Interviewer: The nanobody covers a surface of strands, loops and a bit of helix on a phage gp6-like head-tail connector protein from Elstera.

The target sequence is: MLTTLIPPTEEPLTVAEVADFLRLPVAEPPATEPEDAPLLAALITSARQVCEQAIRRRLLPQTLGLTVDELLDVQRLPCGPIRAVLAVEQRDASGGITLIPTSRYIVSGTRIAAINRWPAPLIPIGAFRVIYETGIADTPADVPAALKQGMLMLIAHWYERREAVPDETVQPLPFGVAALWHPYRMFRL

The starting nanobody is: DVQLVESGGGLVQAGGSLRVSCAASGRTSSVAVMGWFRQAPGKEREFVAAIVLYSGITYYADSVKGRFTISRDSAKNTVYLQMNSLKPEDTAVYYCAALRVKEPDYVARPEAYDYWGQGTQVTVSS

The two are predicted to dock like this:
């Protein structure tokens, strides 16, 4: 089970950037933000999550937890690359947490491996959790332009439909968006 | 590549309260633990409190347990130390520290911490 433990502190796009792309009116004093700012912020978050799911990576620095019943000798961590492993936890039957020291494992690429072997699970379910940092870009400015363009196109698609008041229907990604994102996908082994 | 800035120190009477804060910036997603240490003149730097950022688990030195509370504002990457029932022996420079990788028994060890703030003075008068 993969969990986001500490979400990113920034989004890949700002409300101002989206408003400019949509050609929305400039905020009138005393307002400092567009009238639709809360809606645009929600659409930015949604577009980022759709992008991250489509490419199987996280865009900006954040902390993930992978909970497993047992650790494989060479364990793959999803949503790479691994920037750092912050802890490897083992849970016991009383709910106590013991840390596996960094001297017991190596991290390379998207994988973590025991130097000898991992301790045996003390419980049958959720016996281990790996806490690690990921994100393909250091800052919003470092997010690849093709990913940002696809997110802008998707936001524009959703924003136009919101104004037209369509009530339902899950729509596939616009064709151009999938093509923009395809080169950045992470393959499973 | 993590910067820590303390604020909120000052002079307070015994029995009073004070809150110090530590703002973290930079690559904060790489930090597992944030902690508070203090150093009185002529003494070694001692552990006060720590919080594990990804779980919220807290640790306290016995000398402050029940009087001090460590907490965080995840939206602002800020950690707070609420100090109540202050005593003259709490007088010290209070340092914020950050630890990237959580090792067994490292939370209270100042030599384990990777990043340090400049400190803020807390003075408790009788």
């Amino acid at each position: 089970m993969l969990t986001t433990l500490i979400p990113p502190t920034e989004e890949p796009l700002t409300v101002a950037e989206v408003a400019d792309f949509l050609r929305l009116p400039v905020a009138e004093p005393p307002a400092t933000e567009p009238e639709d700012a809360p809606l645009l912020a929600a659409l930015i978050t949604s577009a980022r999550q759709v992008c991250e799911q489509a490419i199987r990576r996280r865009l900006l620095p954040q902390t993930l937890g992978l909970t497993v019943d047992e650790l494989l000798d060479v364990q793959r961590l999803p949503c790479g690359p691994i920037r750092a492993v912050l802890a490897v936890e083992q849970r016991d039957a009383s709910g106590g947490i013991t840390l596996i020291p960094t001297s017991r494992y190596i991290v390379s690429g998207t994988r973590i491996a025991a130097i000898n072997r991992w301790p045996a699970p003390l419980i049958p379910i959720g016996a281990f959790r790996v806490i690690y940092e990921t994100g393909i870009a250091d800052t919003p400015a470092d997010v690849p332009a093709a990913l940002k363009q696809g997110m802008l196109m998707l936001i524009a698609h959703w924003y136009e439909r919101r104004e037209a008041v369509p009530d339902e229907t899950v729509q596939p990604l616009p064709f151009g968006v999938a093509a923009l994102w395809h080169p950045y996908r992470m393959f499973r082994l | 590549d993590v910067q820590l800035v303390e604020s909120g120190g000052g002079l307070v009477q015994a029995g009073g309260s004070l809150r110090v804060s530590c703002a973290a910036s930079g690559r904060t997603s790489s930090v597992a633990v944030m902690g508070w240490f203090r150093q009185a003149p002529g003494k070694e730097r001692e552990f006060v409190a720590a919080i594990v950022l990804y779980s919220g688990i807290t640790y306290y030195a016995d000398s402050v347990k029940g009087r001090f509370t460590i907490s965080r504002d995840s939206a602002k990457n800020t950690v707070y130390l609420q100090m109540n029932s202050l005593k003259p022996e709490d007088t010290a420079v209070y340092y914020c520290a950050a630890l990237r990788v959580k090792e067994p028994d490292y939370v209270a060890r100042p030599e384990a911490y990777d990043y340090w703030g400049q400190g803020t003075q807390v003075t408790v008068s009788s």

How should I read the trials?

Designer: Every structure, gain and loss here is a computational estimate, not a measurement. Each trial makes swaps in the current lead, the best design so far, and is compared with it. Numbering is sequential along each chain, not an antibody scheme.

Interviewer: Is E103W an upgrade over the starting design?

Designer: No, it's a predicted downgrade. Glu103, in the binder's CDR3 loop, hydrogen-bonds to the backbone and side chain of target Thr102. Tryptophan loses both bonds and only grazes target Leu99, while packing on target Ala87 and Pro101 disappears. This helical spot seems to prefer a hydrogen-bond acceptor to bulk.

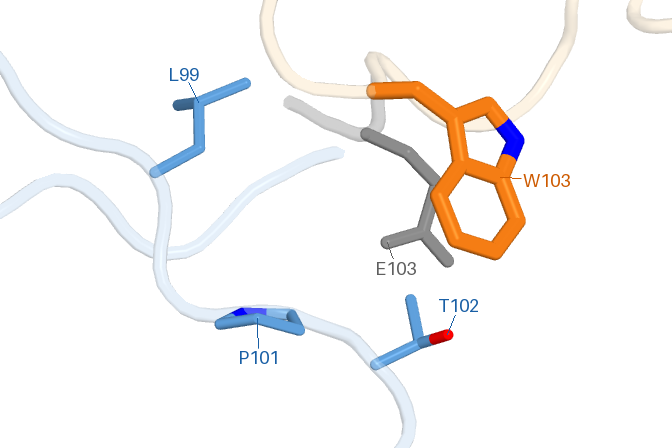
E103W beside target Leu99, Pro101 and Thr102, with the old side chain gray, the new orange and target residues blue. Only one of the repeated predictions is pictured each time, with dashes for its possible hydrogen bonds; the discussion ignores those that don't recur across predictions.

Interviewer: Which way does binding move with S29Y/V31I/Y54I/K102M?

Designer: Sharply downward in the prediction, with no reliable pose. Binder Ser29 hydrogen-bonds to target Glu133, and binder Tyr54, in CDR2, to target Glu89. Disturbing these bonds may hurt, but the swaps can't be separated.

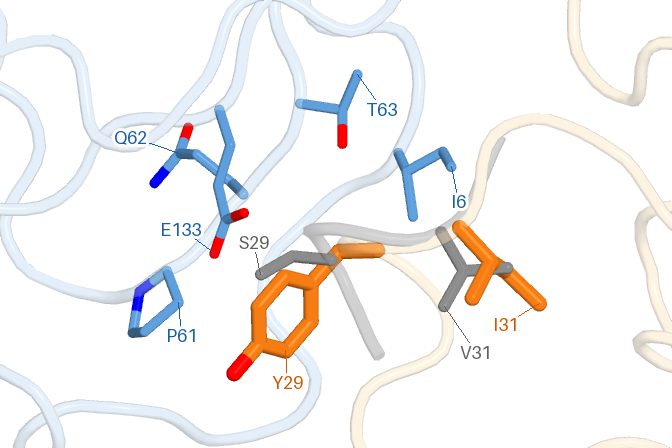
S29Y/V31I near target Pro61, Gln62, Thr63 and Glu133.

Interviewer: Would R27K/S29R/L53R/E103D be preferred over the current lead?

Designer: No, the lead is predicted to bind far better. Its CDR1 residue Arg27 forms a salt bridge with target Glu133. Lys27 and Asp103 keep the binder's original charges with shorter reach, but the variant's placement is too uncertain to show whether that matters.

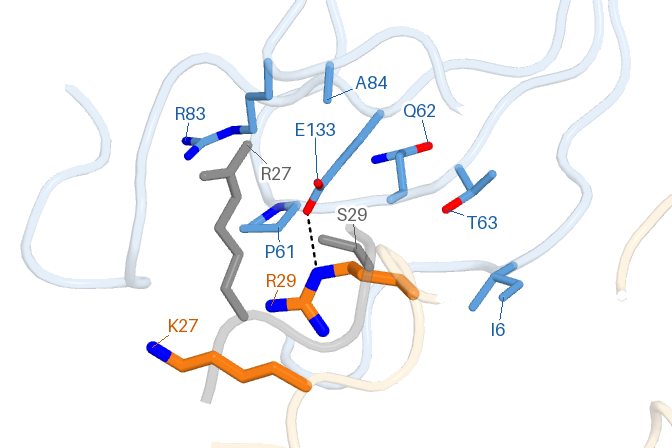
R27K/S29R near target Gln62, Arg83 and Glu133.

Interviewer: Does Y54F/R100Q/E103M leave binding unchanged?

Designer: No, computed binding falls steeply, and no convincing pose emerges. Phenylalanine lacks the hydroxyl for target Glu89, and methionine the carboxylate for target Thr102, so polar anchors are plausibly lost from both loops.

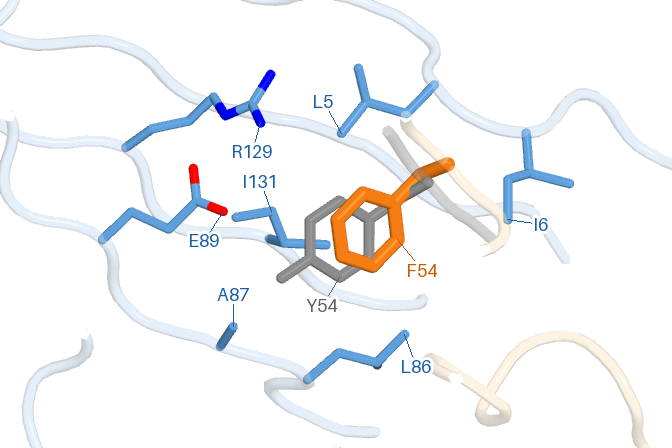
Y54F overlaid on the earlier pose, near target Leu5, Glu89 and Ile131.

Interviewer: In which direction does Y54V/S55V/V101A shift affinity?

Designer: Predicted affinity drops a long way, without a dependable pose. The ring of binder Tyr54 rests against target Leu5, Ile6, Ala87 and Ile131. Valine may be too short to cover that hydrophobic patch, though the other swaps could contribute.

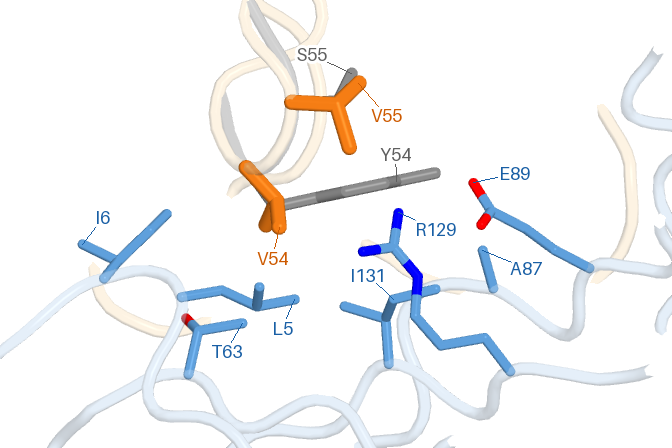
Y54V/S55V overlaid on the earlier pose, near target Ile6, Arg129 and Ile131.

Interviewer: What happens if we go with S29R/S30A/L53T/V101L?

Designer: Modelled binding gets much weaker. Binder Ser29 nestles against target Pro61, Gln62 and Glu133, while the other replaced residues touch only lightly. With no trustworthy new pose, the contacts don't identify a cause.

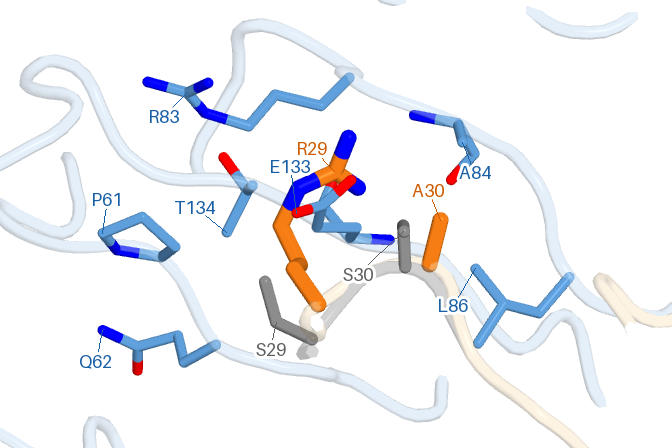
S29R/S30A overlaid on the earlier pose, near target Pro61, Leu86 and Glu133.

Interviewer: Is R27L/L53V/Y54V/P104V an upgrade?

Designer: No, it's a large predicted downgrade, with an unresolved pose. The binder gives up Arg27's charge, Tyr54's ring and Pro104, which lies against target Leu99 and Pro101. All three binding loops probably suffer.

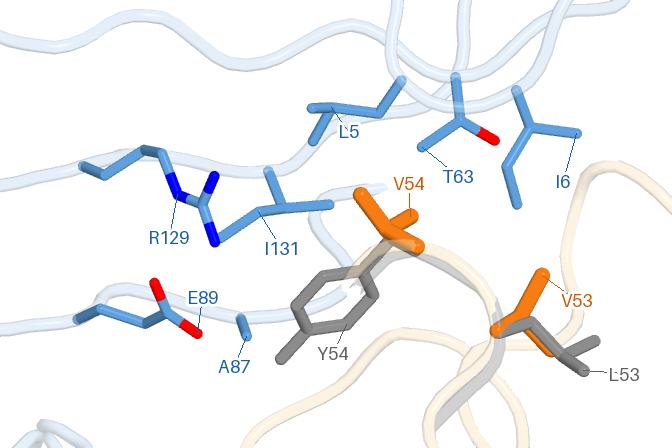
L53V/Y54V overlaid on the earlier pose, near target Leu5, Ile6 and Glu89.

Interviewer: For R27Y, what is the direction of any change?

Designer: Steeply downward for predicted binding. Arginine reaches target Glu133 and the backbone of target Arg83, whereas tyrosine hydrogen-bonds to target Asp138 instead. This lone swap suggests that arginine's interactions are valuable despite the like charge on Arg83.

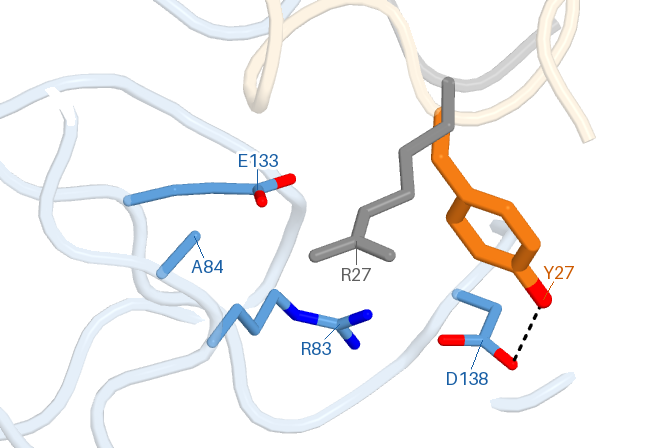
R27Y with target Arg83, Glu133 and Asp138.

Interviewer: Would R27A/Y54F/V101I/E103D be preferred?

Designer: No, the current lead is expected to bind much better. Binder Ala27 makes no lasting contact and Phe54 loses the bond to target Glu89, although Asp103 still bonds to target Thr102. New CDR2 packing against target Ile97 and Leu99 apparently can't compensate.

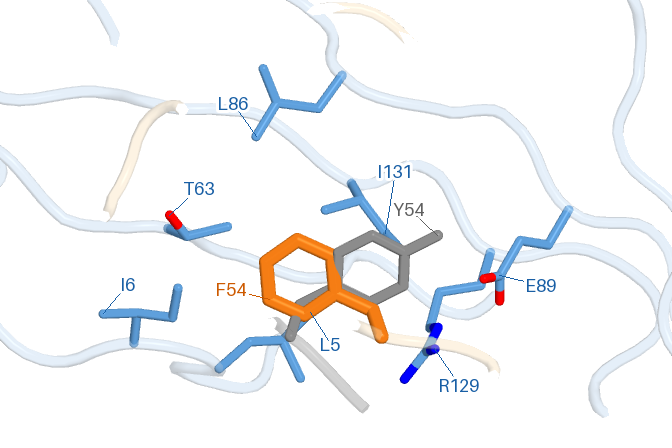
Y54F among target Leu5, Ile6, Glu89 and Arg129.

Interviewer: Does T28I leave binding unchanged?

Designer: No, predicted binding goes up, and this becomes the current lead. In CDR1, Thr28 has no persistent contact, while isoleucine brushes target Ile6. Extra hydrophobic surface may help, but so faint a contact explains little.

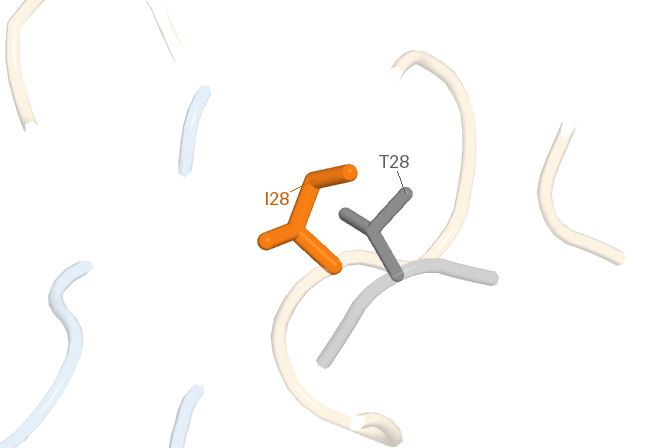
T28I, with no target residue close enough to draw.

Interviewer: Which way does A32K shift affinity?

Designer: Far downward in the prediction, leaving no credible pose. Binder Ala32, in CDR1, sits against target Leu86, where a long, charged lysine probably finds neither room nor a partner.

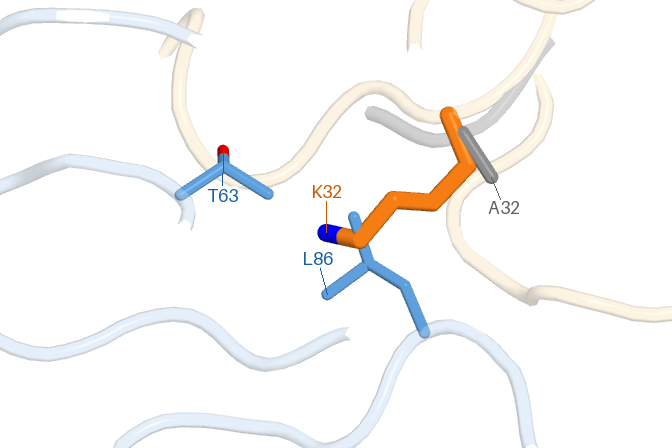
A32K overlaid on the earlier pose, near target Thr63 and Leu86.

Interviewer: What happens with I57S/K102F/P104S?

Designer: Predicted binding improves, so all three swaps join the lead. Like the lysine, binder Phe102 makes a backbone hydrogen bond with target Leu86 and leans on target Leu99, which may prefer a nonpolar neighbor. Binder Ser104 packs less than proline, and position 57 stays out of steady contact, so the gain's source is unclear.

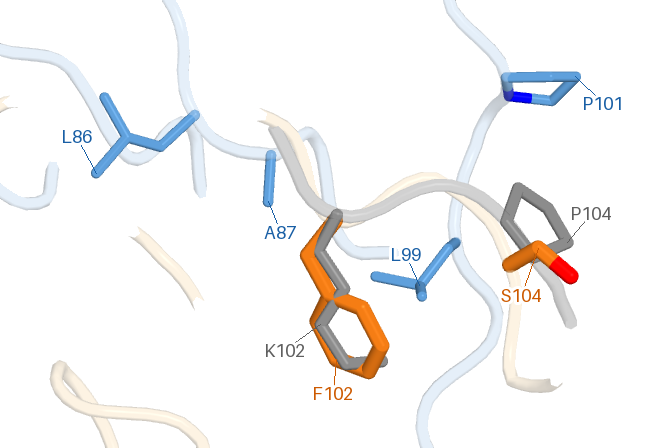
K102F/P104S beside target Leu86, Leu99 and Pro101.

Interviewer: Is S29R/S104P/Y106S/D114N an upgrade?

Designer: Yes, it's a predicted upgrade, and all four carry forward. Binder Arg29 trades serine's hydrogen bond with target Glu133 for one to the backbone of target Pro7, and adds packing against target Ile6. Binder Pro104 again covers target Leu99 and Pro101, and Arg27 regains its bond to target Arg83's backbone. Binder positions 106 and 114 make no stable contact. S29R also appears in earlier losing combinations, so its company seems to matter.

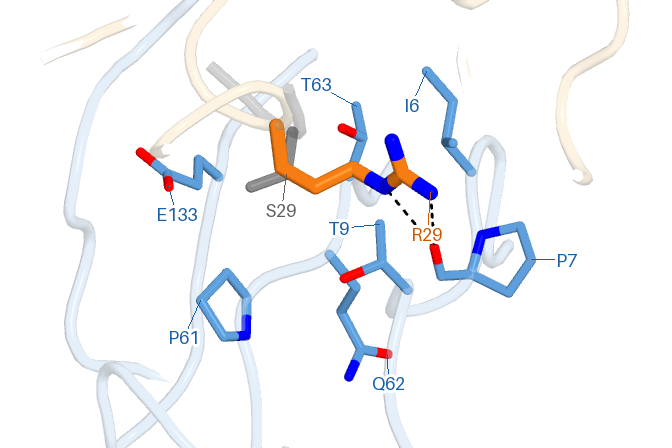
S29R among target Ile6, Pro7, Pro61 and Glu133.

Interviewer: Which way does binding go with R29E/Y54H/R100K?

Designer: Strongly downward, as computed, with no settled pose. Binder Glu29 might repel target Glu133, and the smaller, more polar His54 may cover the hydrophobic patch poorly.

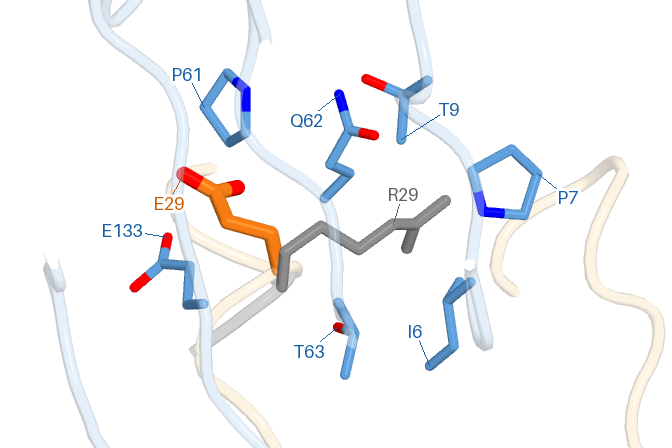
R29E overlaid on the earlier pose, near target Pro7, Gln62 and Glu133.

Interviewer: Would S30K/V101T/F102M/E103N be preferred?

Designer: No, the lead's predicted binding is far better. Binder Thr101 gains packing on target Leu86 and Thr102, and Lys30 and Met102 keep their predecessors' contacts. But Asn103 loses the hydrogen bonds to target Thr102, Arg29 its backbone bond to target Thr63, and Tyr54 its packing on target Glu89. Those losses probably dominate.

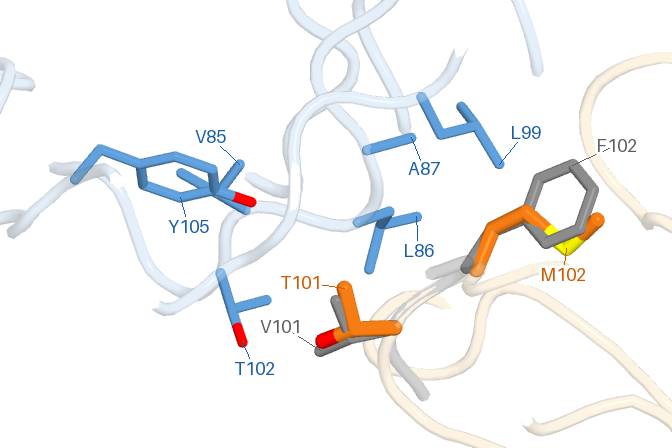
V101T/F102M beside target Leu86, Leu99 and Thr102.

Interviewer: Does Y54H/V101L/P104R leave binding unchanged?

Designer: No, modelled binding falls heavily, and the binder can't be placed reliably. Its Tyr54 and Pro104 both meet largely nonpolar surfaces, which histidine and arginine may suit less well.

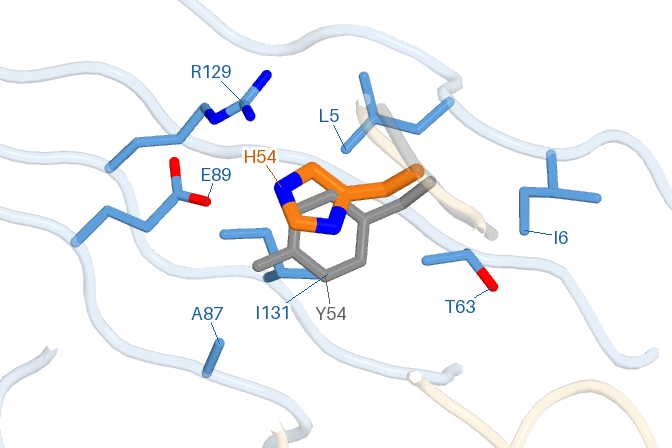
Y54H overlaid on the earlier pose, near target Ile6, Glu89 and Ile131.

Interviewer: Where does R27N/L53I/R100K/F102M take affinity?

Designer: Downward; predicted affinity drops. Binder Asn27 can't form the salt bridge with target Glu133, and the bond to target Thr63 and packing on target Glu89 vanish too. Binder Lys100 and Met102 preserve existing contacts, while Ile53 fits closer against target Ile6, apparently without making up the difference.

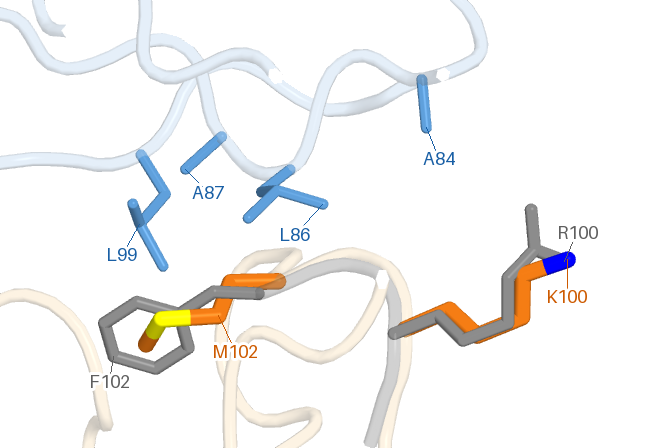
R100K/F102M near target Ala84, Leu86 and Leu99.

Interviewer: Which design comes out best overall?

Designer: The one carrying T28I/S29R/I57S/K102F/Y106S/D114N. It is predicted to bind far better than the start, with a confidently modelled interface where its Ile28 rests on target Thr9.

Its sequence is: DVQLVESGGGLVQAGGSLRVSCAASGRIRSVAVMGWFRQAPGKEREFVAAIVLYSGSTYYADSVKGRFTISRDSAKNTVYLQMNSLKPEDTAVYYCAALRVFEPDSVARPEAYNYWGQGTQVTVSS

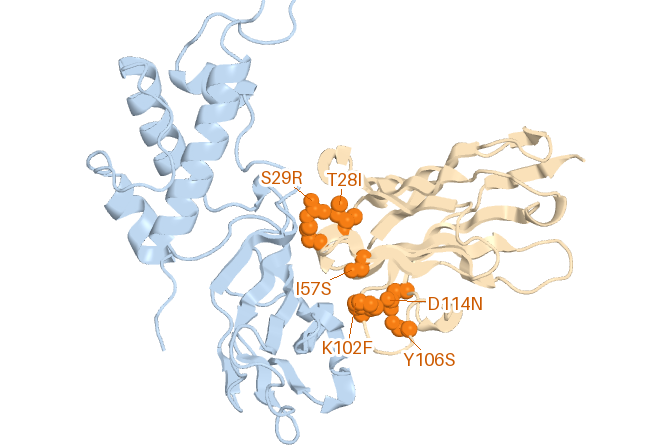
The final complex, with the target pale blue, the binder pale orange and side chains changed from the start as orange spheres.

Interviewer: So what does this target want from a binder?

Designer: In CDR1, the predictions favor Arg27 for pairing with target Glu133, hydrophobic Ile28, and small Ala32 against target Leu86. In CDR3, they favor Glu103's carboxylate for bonding to target Thr102. Single swaps support each of these.

Combined swaps point, less certainly, to binder Tyr54, whose ring covers hydrophobic strand residues while its hydroxyl meets target Glu89. They also suggest Arg29 reaching the backbone of target Pro7, and nonpolar Phe102 and Pro104 around target Leu99. The predictions disfavor lysine at binder position 32, bulky aromatics at 27 or 103, and combinations that sacrifice Tyr54 or trade polar anchors for a little more packing.